Shaping a minibinder for a VapC9 PIN-like protein

The starting design is a 65-residue minibinder that lays a helix and part of a β-sheet against its target, a VapC9 PIN-like domain-containing protein from the TACK group. All structures and binding effects described here come from computation rather than experiment.

Target sequence: MGETGLLVVLDTSILMLAVEHGIDLFGEISRLVPMLHKCVVLTSVYNELNNMSKSKSNKEKLLARAALKMVSKCEIVNFKENEGADDSILEFAKNNFRKVIVATNDAELRRKLRMLSIPVIYIRESNYLEMDGEVSW

Starting binder: EEIEIEVVAEEGQTIDDLFDMIHEAFDDQVEDGIATVTVFYLNLEIEILIVRVNGDDDTEWYIID

In silico complex, binder last:
Amino acid sequence: MGETGLLVVLDTSILMLAVEHGIDLFGEISRLVPMLHKCVVLTSVYNELNNMSKSKSNKEKLLARAALKMVSKCEIVNFKENEGADDSILEFAKNNFRKVIVATNDAELRRKLRMLSIPVIYIRESNYLEMDGEVSW
Amino acid sequence: EEIEIEVVAEEGQTIDDLFDMIHEAFDDQVEDGIATVTVFYLNLEIEILIVRVNGDDDTEWYIID
Repeated sequence: MGETGLLVVLDTSILMLAVEHGIDLFGEISRLVPMLHKCVVLTSVYNELNNMSKSKSNKEKLLARAALKMVSKCEIVNFKENEGADDSILEFAKNNFRKVIVATNDAELRRKLRMLSIPVIYIRESNYLEMDGEVSW
Repeated sequence: EEIEIEVVAEEGQTIDDLFDMIHEAFDDQVEDGIATVTVFYLNLEIEILIVRVNGDDDTEWYIID
């Protein structure tokens, strides 16, 4: 309990949106999760960002490269890389029940996580982070 | 000729502001060329390499690598 703390799993959507809108993602996460935590990025999400960093779009390249710099401040966890990012995140959260918060702006992923009683952090109004659900453990 | 550019975003600036700043920094240079751009944004240091492949009427540039 006290040695690992909570895991805040970030997906592609929240990383890209935070960069796009100039949001201090880690500062906002620390505000919402004041207890011991670490930010985690699964290899499926890392691979998505890496592919986007090779896009033909200058904006997507810069966004993805900035997001990858944010990921360098996170722990990258190799988990079910061959599954889609959403599926790998759902399985990771199930395997780490009561230790995981997921940060995502994907509405379908958020719905699925909330059905499993997993708290979800998301960007509201392109401006700040909010939590849907509670850390009860 | 390789040009080195530094872009420093202020609090409240967004990715669109960064693109405008990069464009401004590069716009005065009408020649084709390569620039190394170091961007400081959201307490991140981002290094990009850009190329401008058409210096006539076209100010387009591309992030490469």

The binder's helix covers target Leu62 with Ile15 and Phe19, while its Asp16 forms a salt bridge with target Lys59. The binder's Tyr41 and Leu42 meet the target around Val19 and Gly22, and its last two strands run along the target helix spanning Asn58 to Met70. Each step makes replacements in the template, the best design so far, and is judged against it.

1. Y41S/I63Y sharply decreases predicted affinity, and no reliable pose emerges. In the template, Tyr41 rests on target Val19 and hydrogen-bonds to the backbone of Val19 and Gly22, while Ile63 lies against target Asn58 and Lys61. Serine is probably too short to stand in for tyrosine, although either replacement could be responsible.

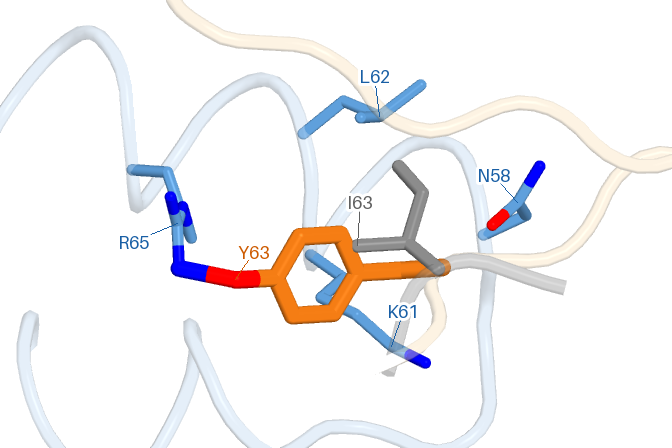
I63Y near target Asn58, Lys61, Leu62 and Arg65, with the old side chain gray, the new one orange and the target's residues blue. Throughout, dashed lines are the polar contacts of just the one model drawn; only those that persist from model to model count as bonds in the text.

2. Q13Y/Y62S is far less likely to bind, by the model, and cannot be placed with confidence. The binder's Gln13 only grazes target Gly22, and its Tyr62 only grazes target Asn58. Such light contacts do not explain the loss.

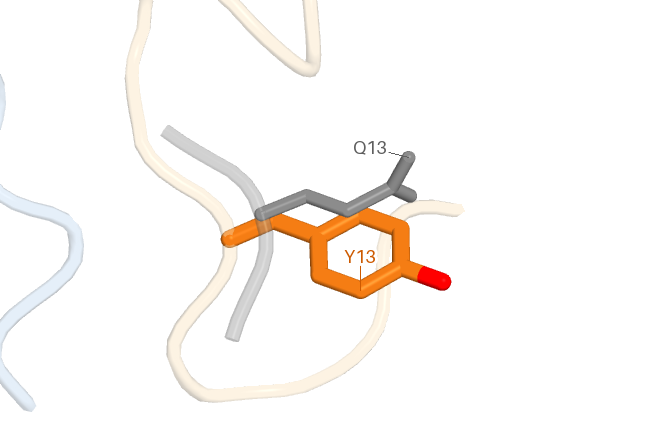
Q13Y, with no target residue near enough to show.

3. H23E/Q29A/T59N leaves predicted affinity about level. None of these binder positions holds a steady contact with the target before or after replacement. The template stays as it is.

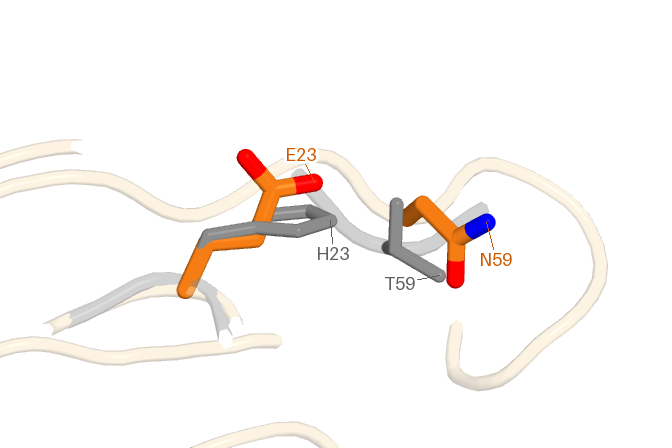
H23E and T59N, with no target residue within drawing range.

4. With L42Q/L44F, predicted affinity falls steeply and the pose becomes uncertain. The binder's Leu42 normally sits on target Gly22, and its Leu44 on target Lys69 and Met70. Polar glutamine may cover the glycine poorly, or a rigid phenyl ring may not fit where leucine did.

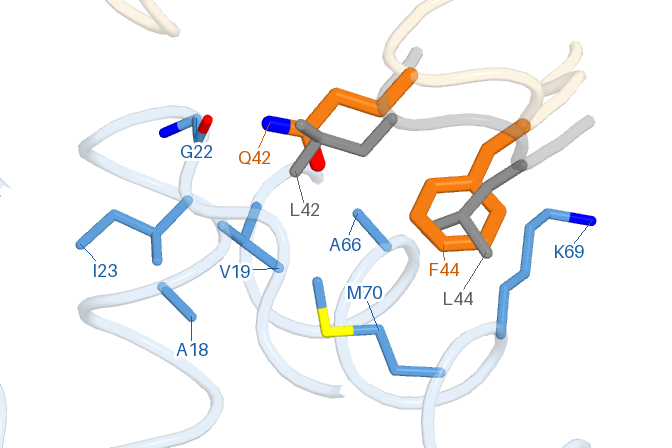
L42Q and L44F among target Val19, Gly22, Ala66, Lys69 and Met70.

5. I15V/L44D/E45L makes binding much less likely in the model, which finds no dependable pose. The template's Ile15 contacts target Glu20, Leu62 and Leu63, and its Glu45 makes a backbone hydrogen bond with target Lys69. Valine shrinks the first of these anchors, and aspartate at 44 puts a charge where leucine met target Met70. Both are plausible costs.

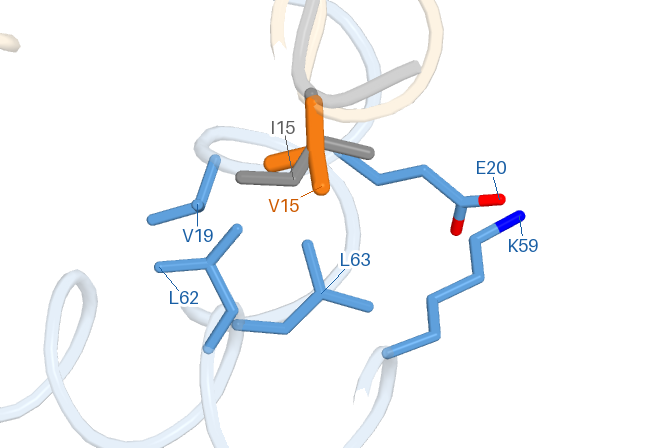
I15V beside target Val19, Glu20, Lys59, Leu62 and Leu63.

6. L42N/I48V brings a large decrease in predicted affinity, with no trustworthy pose. Asparagine replaces the nonpolar cover over target Gly22, and valine shortens the side chain resting on target Leu62. Both changes remove hydrophobic surface, and their effects cannot be separated.

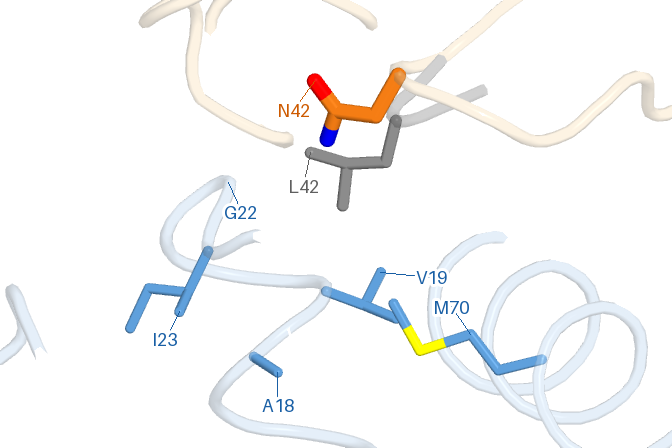
L42N near target Val19, Gly22 and Met70, with the variant overlaid on the template's pose.

7. F19G/L42Q is much less likely to bind, by the model, and lacks a convincing pose. Glycine removes the ring that lay against target Asn58, Lys59 and Leu62, and may loosen the binder's helix. A polar residue at binder position 42 again accompanies a loss, though always alongside another replacement.

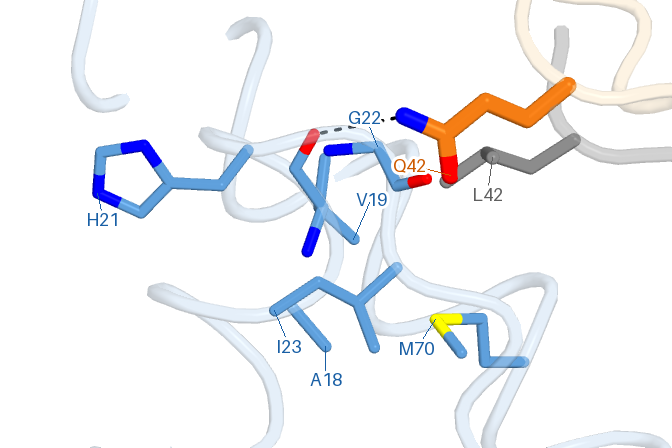
L42Q beside target Val19, His21, Gly22 and Met70.

8. I46L/I48L increases predicted affinity. Binder residue 46 keeps its contact with target Ala66 and exchanges Arg65 for Lys69. Residue 48 stays on target Leu62, which the binder's Leu18 now reaches too. Leucine has the same volume as isoleucine but branches farther from the backbone, so the gain probably reflects a better fit of shape. The pair becomes part of the template.

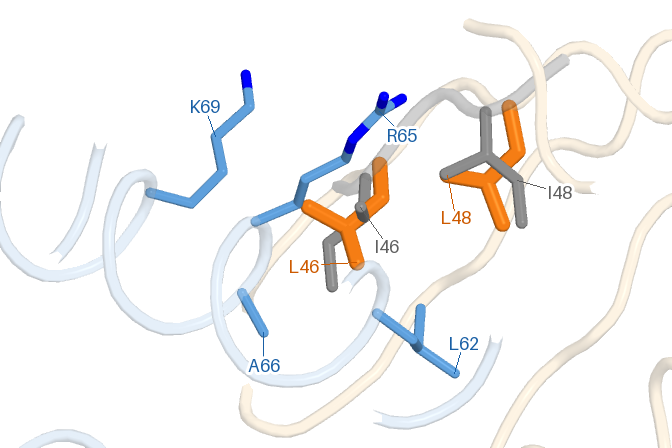
I46L and I48L against target Leu62, Arg65, Ala66 and Lys69.

9. Predicted affinity drops heavily with D28E/F40Y/W61Y, and no clear pose remains. Of the original binder residues, only Trp61 steadily engages the target, through packing and a backbone hydrogen bond at Asn58. The smaller tyrosine ring may support that contact less well, but the other replacements could disturb the binder itself.

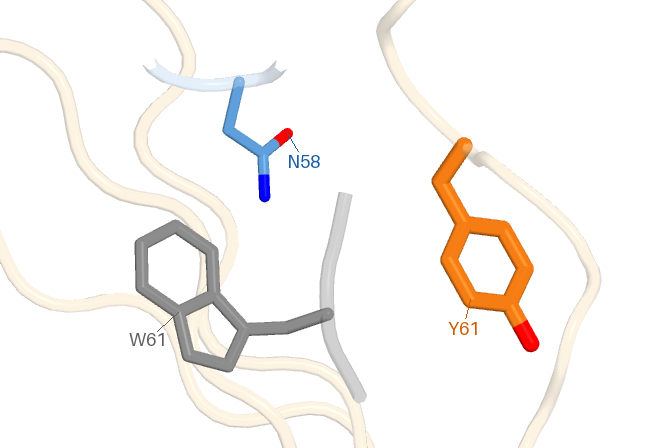
W61Y by target Asn58, with the variant superimposed on the template's pose.

10. T14M/L46V greatly decreases predicted affinity. Met14 rests on target His21 as threonine did, but Val46 retains only target Ala66 and loses Lys69. The binder's Glu11 also comes close to target Asp24, a like charge. Shorter reach and electrostatic repulsion may both contribute.

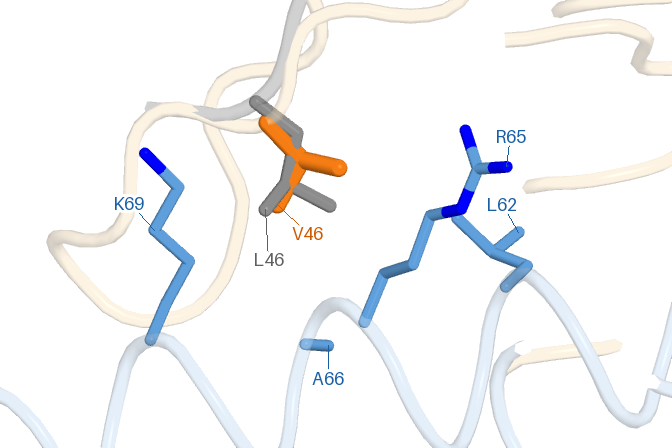
L46V facing target Leu62, Arg65, Ala66 and Lys69.

11. E11K/F19M/D58E is more likely to bind, by the model. Flexible Met19 preserves the phenylalanine's contacts with target Asn58 and Lys59, and the binder's Asp65 gains a backbone hydrogen bond with target Arg65. Lysine at 11 might suit the neighborhood of target Asp24, but neither it nor the binder's Glu58 makes a steady contact. The source of the gain is unresolved, and all three are carried forward.

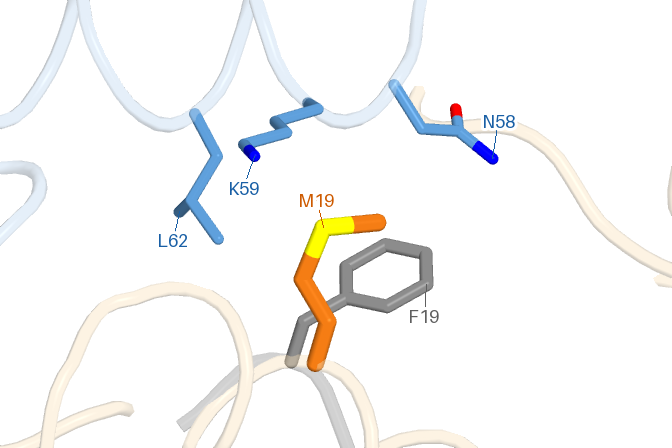
F19M against target Asn58, Lys59 and Leu62.

12. T14Y/E45W decreases predicted affinity. Tyr14 keeps target His21 and adds packing and a hydrogen bond with target Glu20, while the binder's Gly12 gains a backbone bond to target Gly22. However, the binder's Leu18 leaves target Leu62, and Trp45 merely brushes target Lys69, as glutamate did. The new polar bonds may not repay the lost hydrophobic packing.

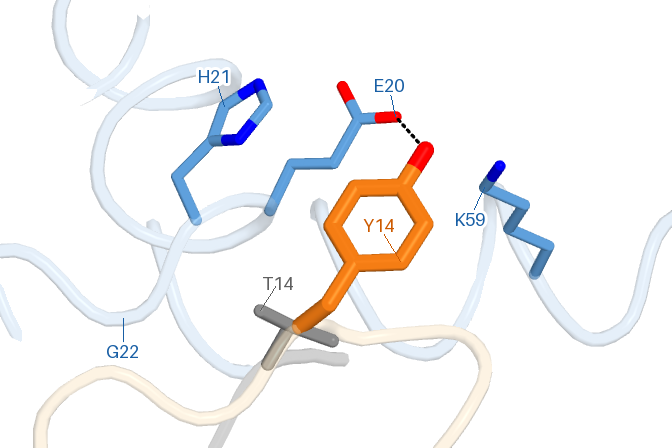
T14Y near target Glu20, His21, Gly22 and Lys59.

13. I5L/V8T/D65N is far less likely to bind in the model, with no secure pose. Binder positions 5 and 8 lie in the first strand, without steady target contacts. Asparagine at 65 removes a negative charge near target Arg65, but the template's bond there involves the backbone, so the contacts offer no clear explanation.

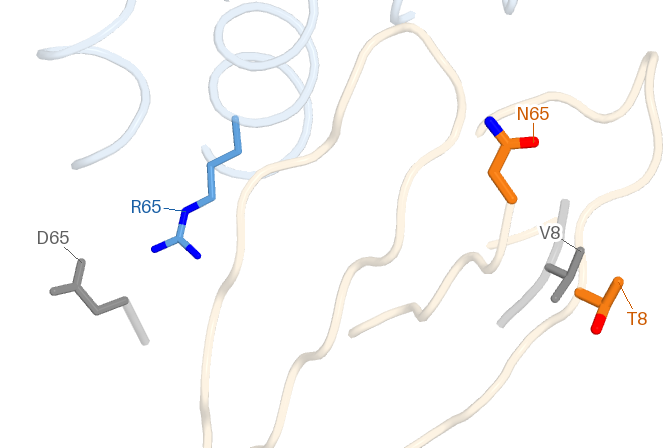
D65N and V8T, with target Arg65 shown and the variant laid onto the template's pose.

14. V8T/E10S leaves predicted affinity essentially unchanged and is not retained. Neither position steadily touches the target in either design. Since Thr8 is tolerated here, the loss in step 13 more probably involves I5L or D65N.

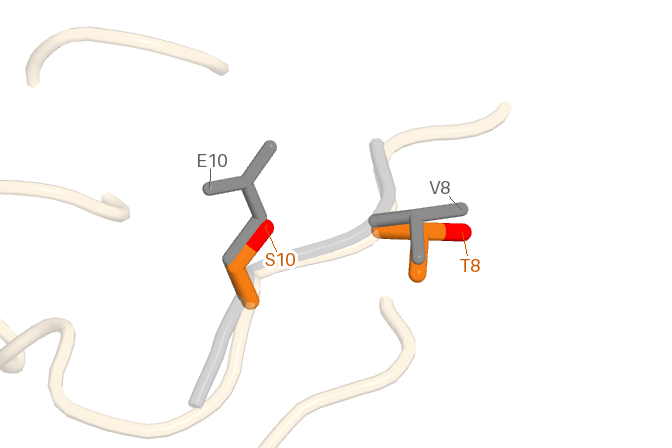
V8T and E10S, with no target residue close enough to appear.

15. Y41L/I63S causes a steep fall in predicted affinity, and the model cannot settle on a pose. Leucine has no hydroxyl to offer the target backbone at Val19 and Gly22, and serine offers little surface to target Asn58 and Lys61. As in step 1, both binder positions change together, so neither can be blamed alone.

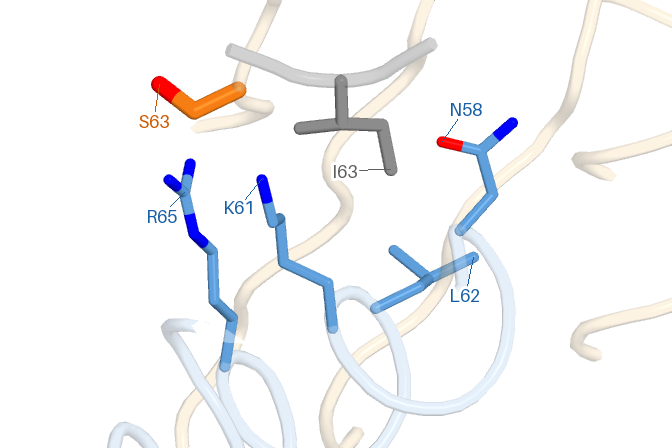
I63S near target Asn58, Lys61, Leu62 and Arg65, with the variant overlaid on the template's pose.

16. By the model, W61Y/Y62P is much less likely to bind, and its placement is unreliable. Tyrosine again replaces the tryptophan at target Asn58. Proline at binder position 62 gives up only a glancing contact with that residue, but it lacks a backbone NH and could distort the strand.

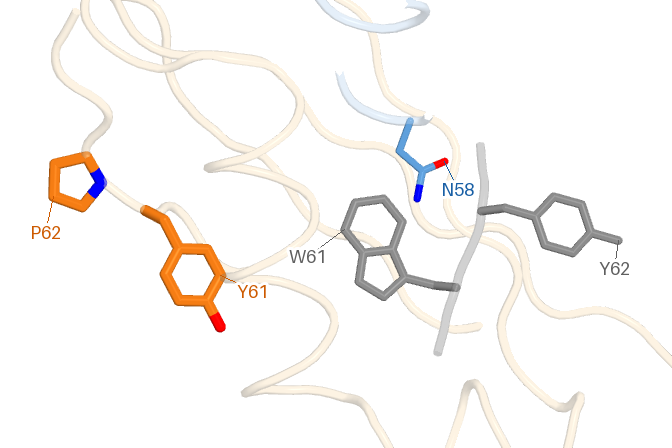
W61Y and Y62P by target Asn58, with the variant superimposed on the template's pose.

17. I3V/D65Q increases predicted affinity and becomes the template. Binder position 3 has no steady target contact before or after. Gln65 gives up the backbone bond to target Arg65 and only skims Arg65 and Lys69. Elsewhere, the binder's Met19 gains target Leu62 and its Leu46 gains target Arg65, while its Thr59 makes a backbone bond with target Asn58. The binder's Leu18 releases target Leu62, and its Ile63 releases target Asn58. The benefit may come from this resettling of the interface.

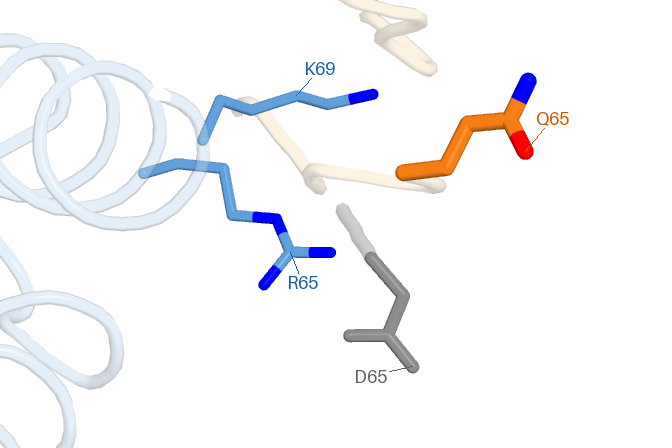
D65Q near target Arg65 and Lys69, with the previous binder laid onto the new pose.

The design from step 17 is the best overall, carrying I3V/E11K/F19M/I46L/I48L/D58E/D65Q. Its predicted affinity is far above that of the starting design, and its interface is modelled with confidence.

Final binder: EEVEIEVVAEKGQTIDDLMDMIHEAFDDQVEDGIATVTVFYLNLELELLIVRVNGDDETEWYIIQ

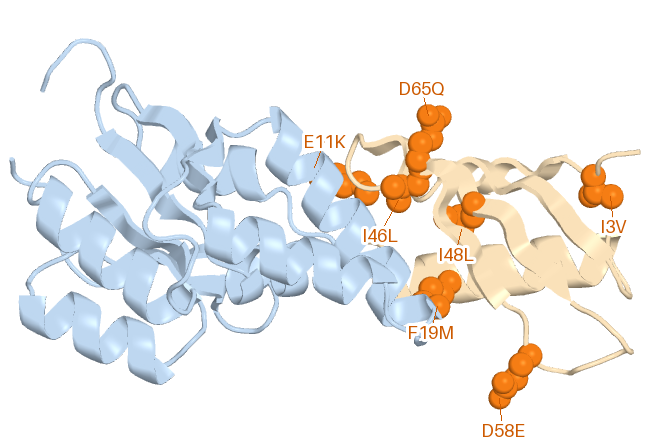
The final complex, with the target pale blue, the binder pale orange and the side chains that differ from the start as orange spheres.

The predictions favor hydrophobic coverage of the target's helical face. The binder's Ile15 and Met19 cover target Leu62, while its Leu44 and Leu46 share the stretch from target Arg65 to Met70. Leucine at 48 arrives with Leu46, though it is not among the final contacts. Near target Val19 and Gly22, the model prefers a hydrogen-bonding tyrosine at binder position 41 and a nonpolar leucine at 42, with Thr14 resting on target His21.

At the polar rim, the favored design pairs its Asp16 with target Lys59 and its Glu60 with target Lys61. It also keeps an intact strand, with bulky Trp61 on target Asn58 and Ile63 on target Lys61 and Arg65. Neutral glutamine serves at binder position 65, so a charge is not required there.

Because the replacements come in groups, the cautions are tentative. The predictions disfavor shrinking the hydrophobic anchors, making binder positions 42 or 44 polar, putting proline in the last strand, and bringing an acidic side chain close to target Asp24.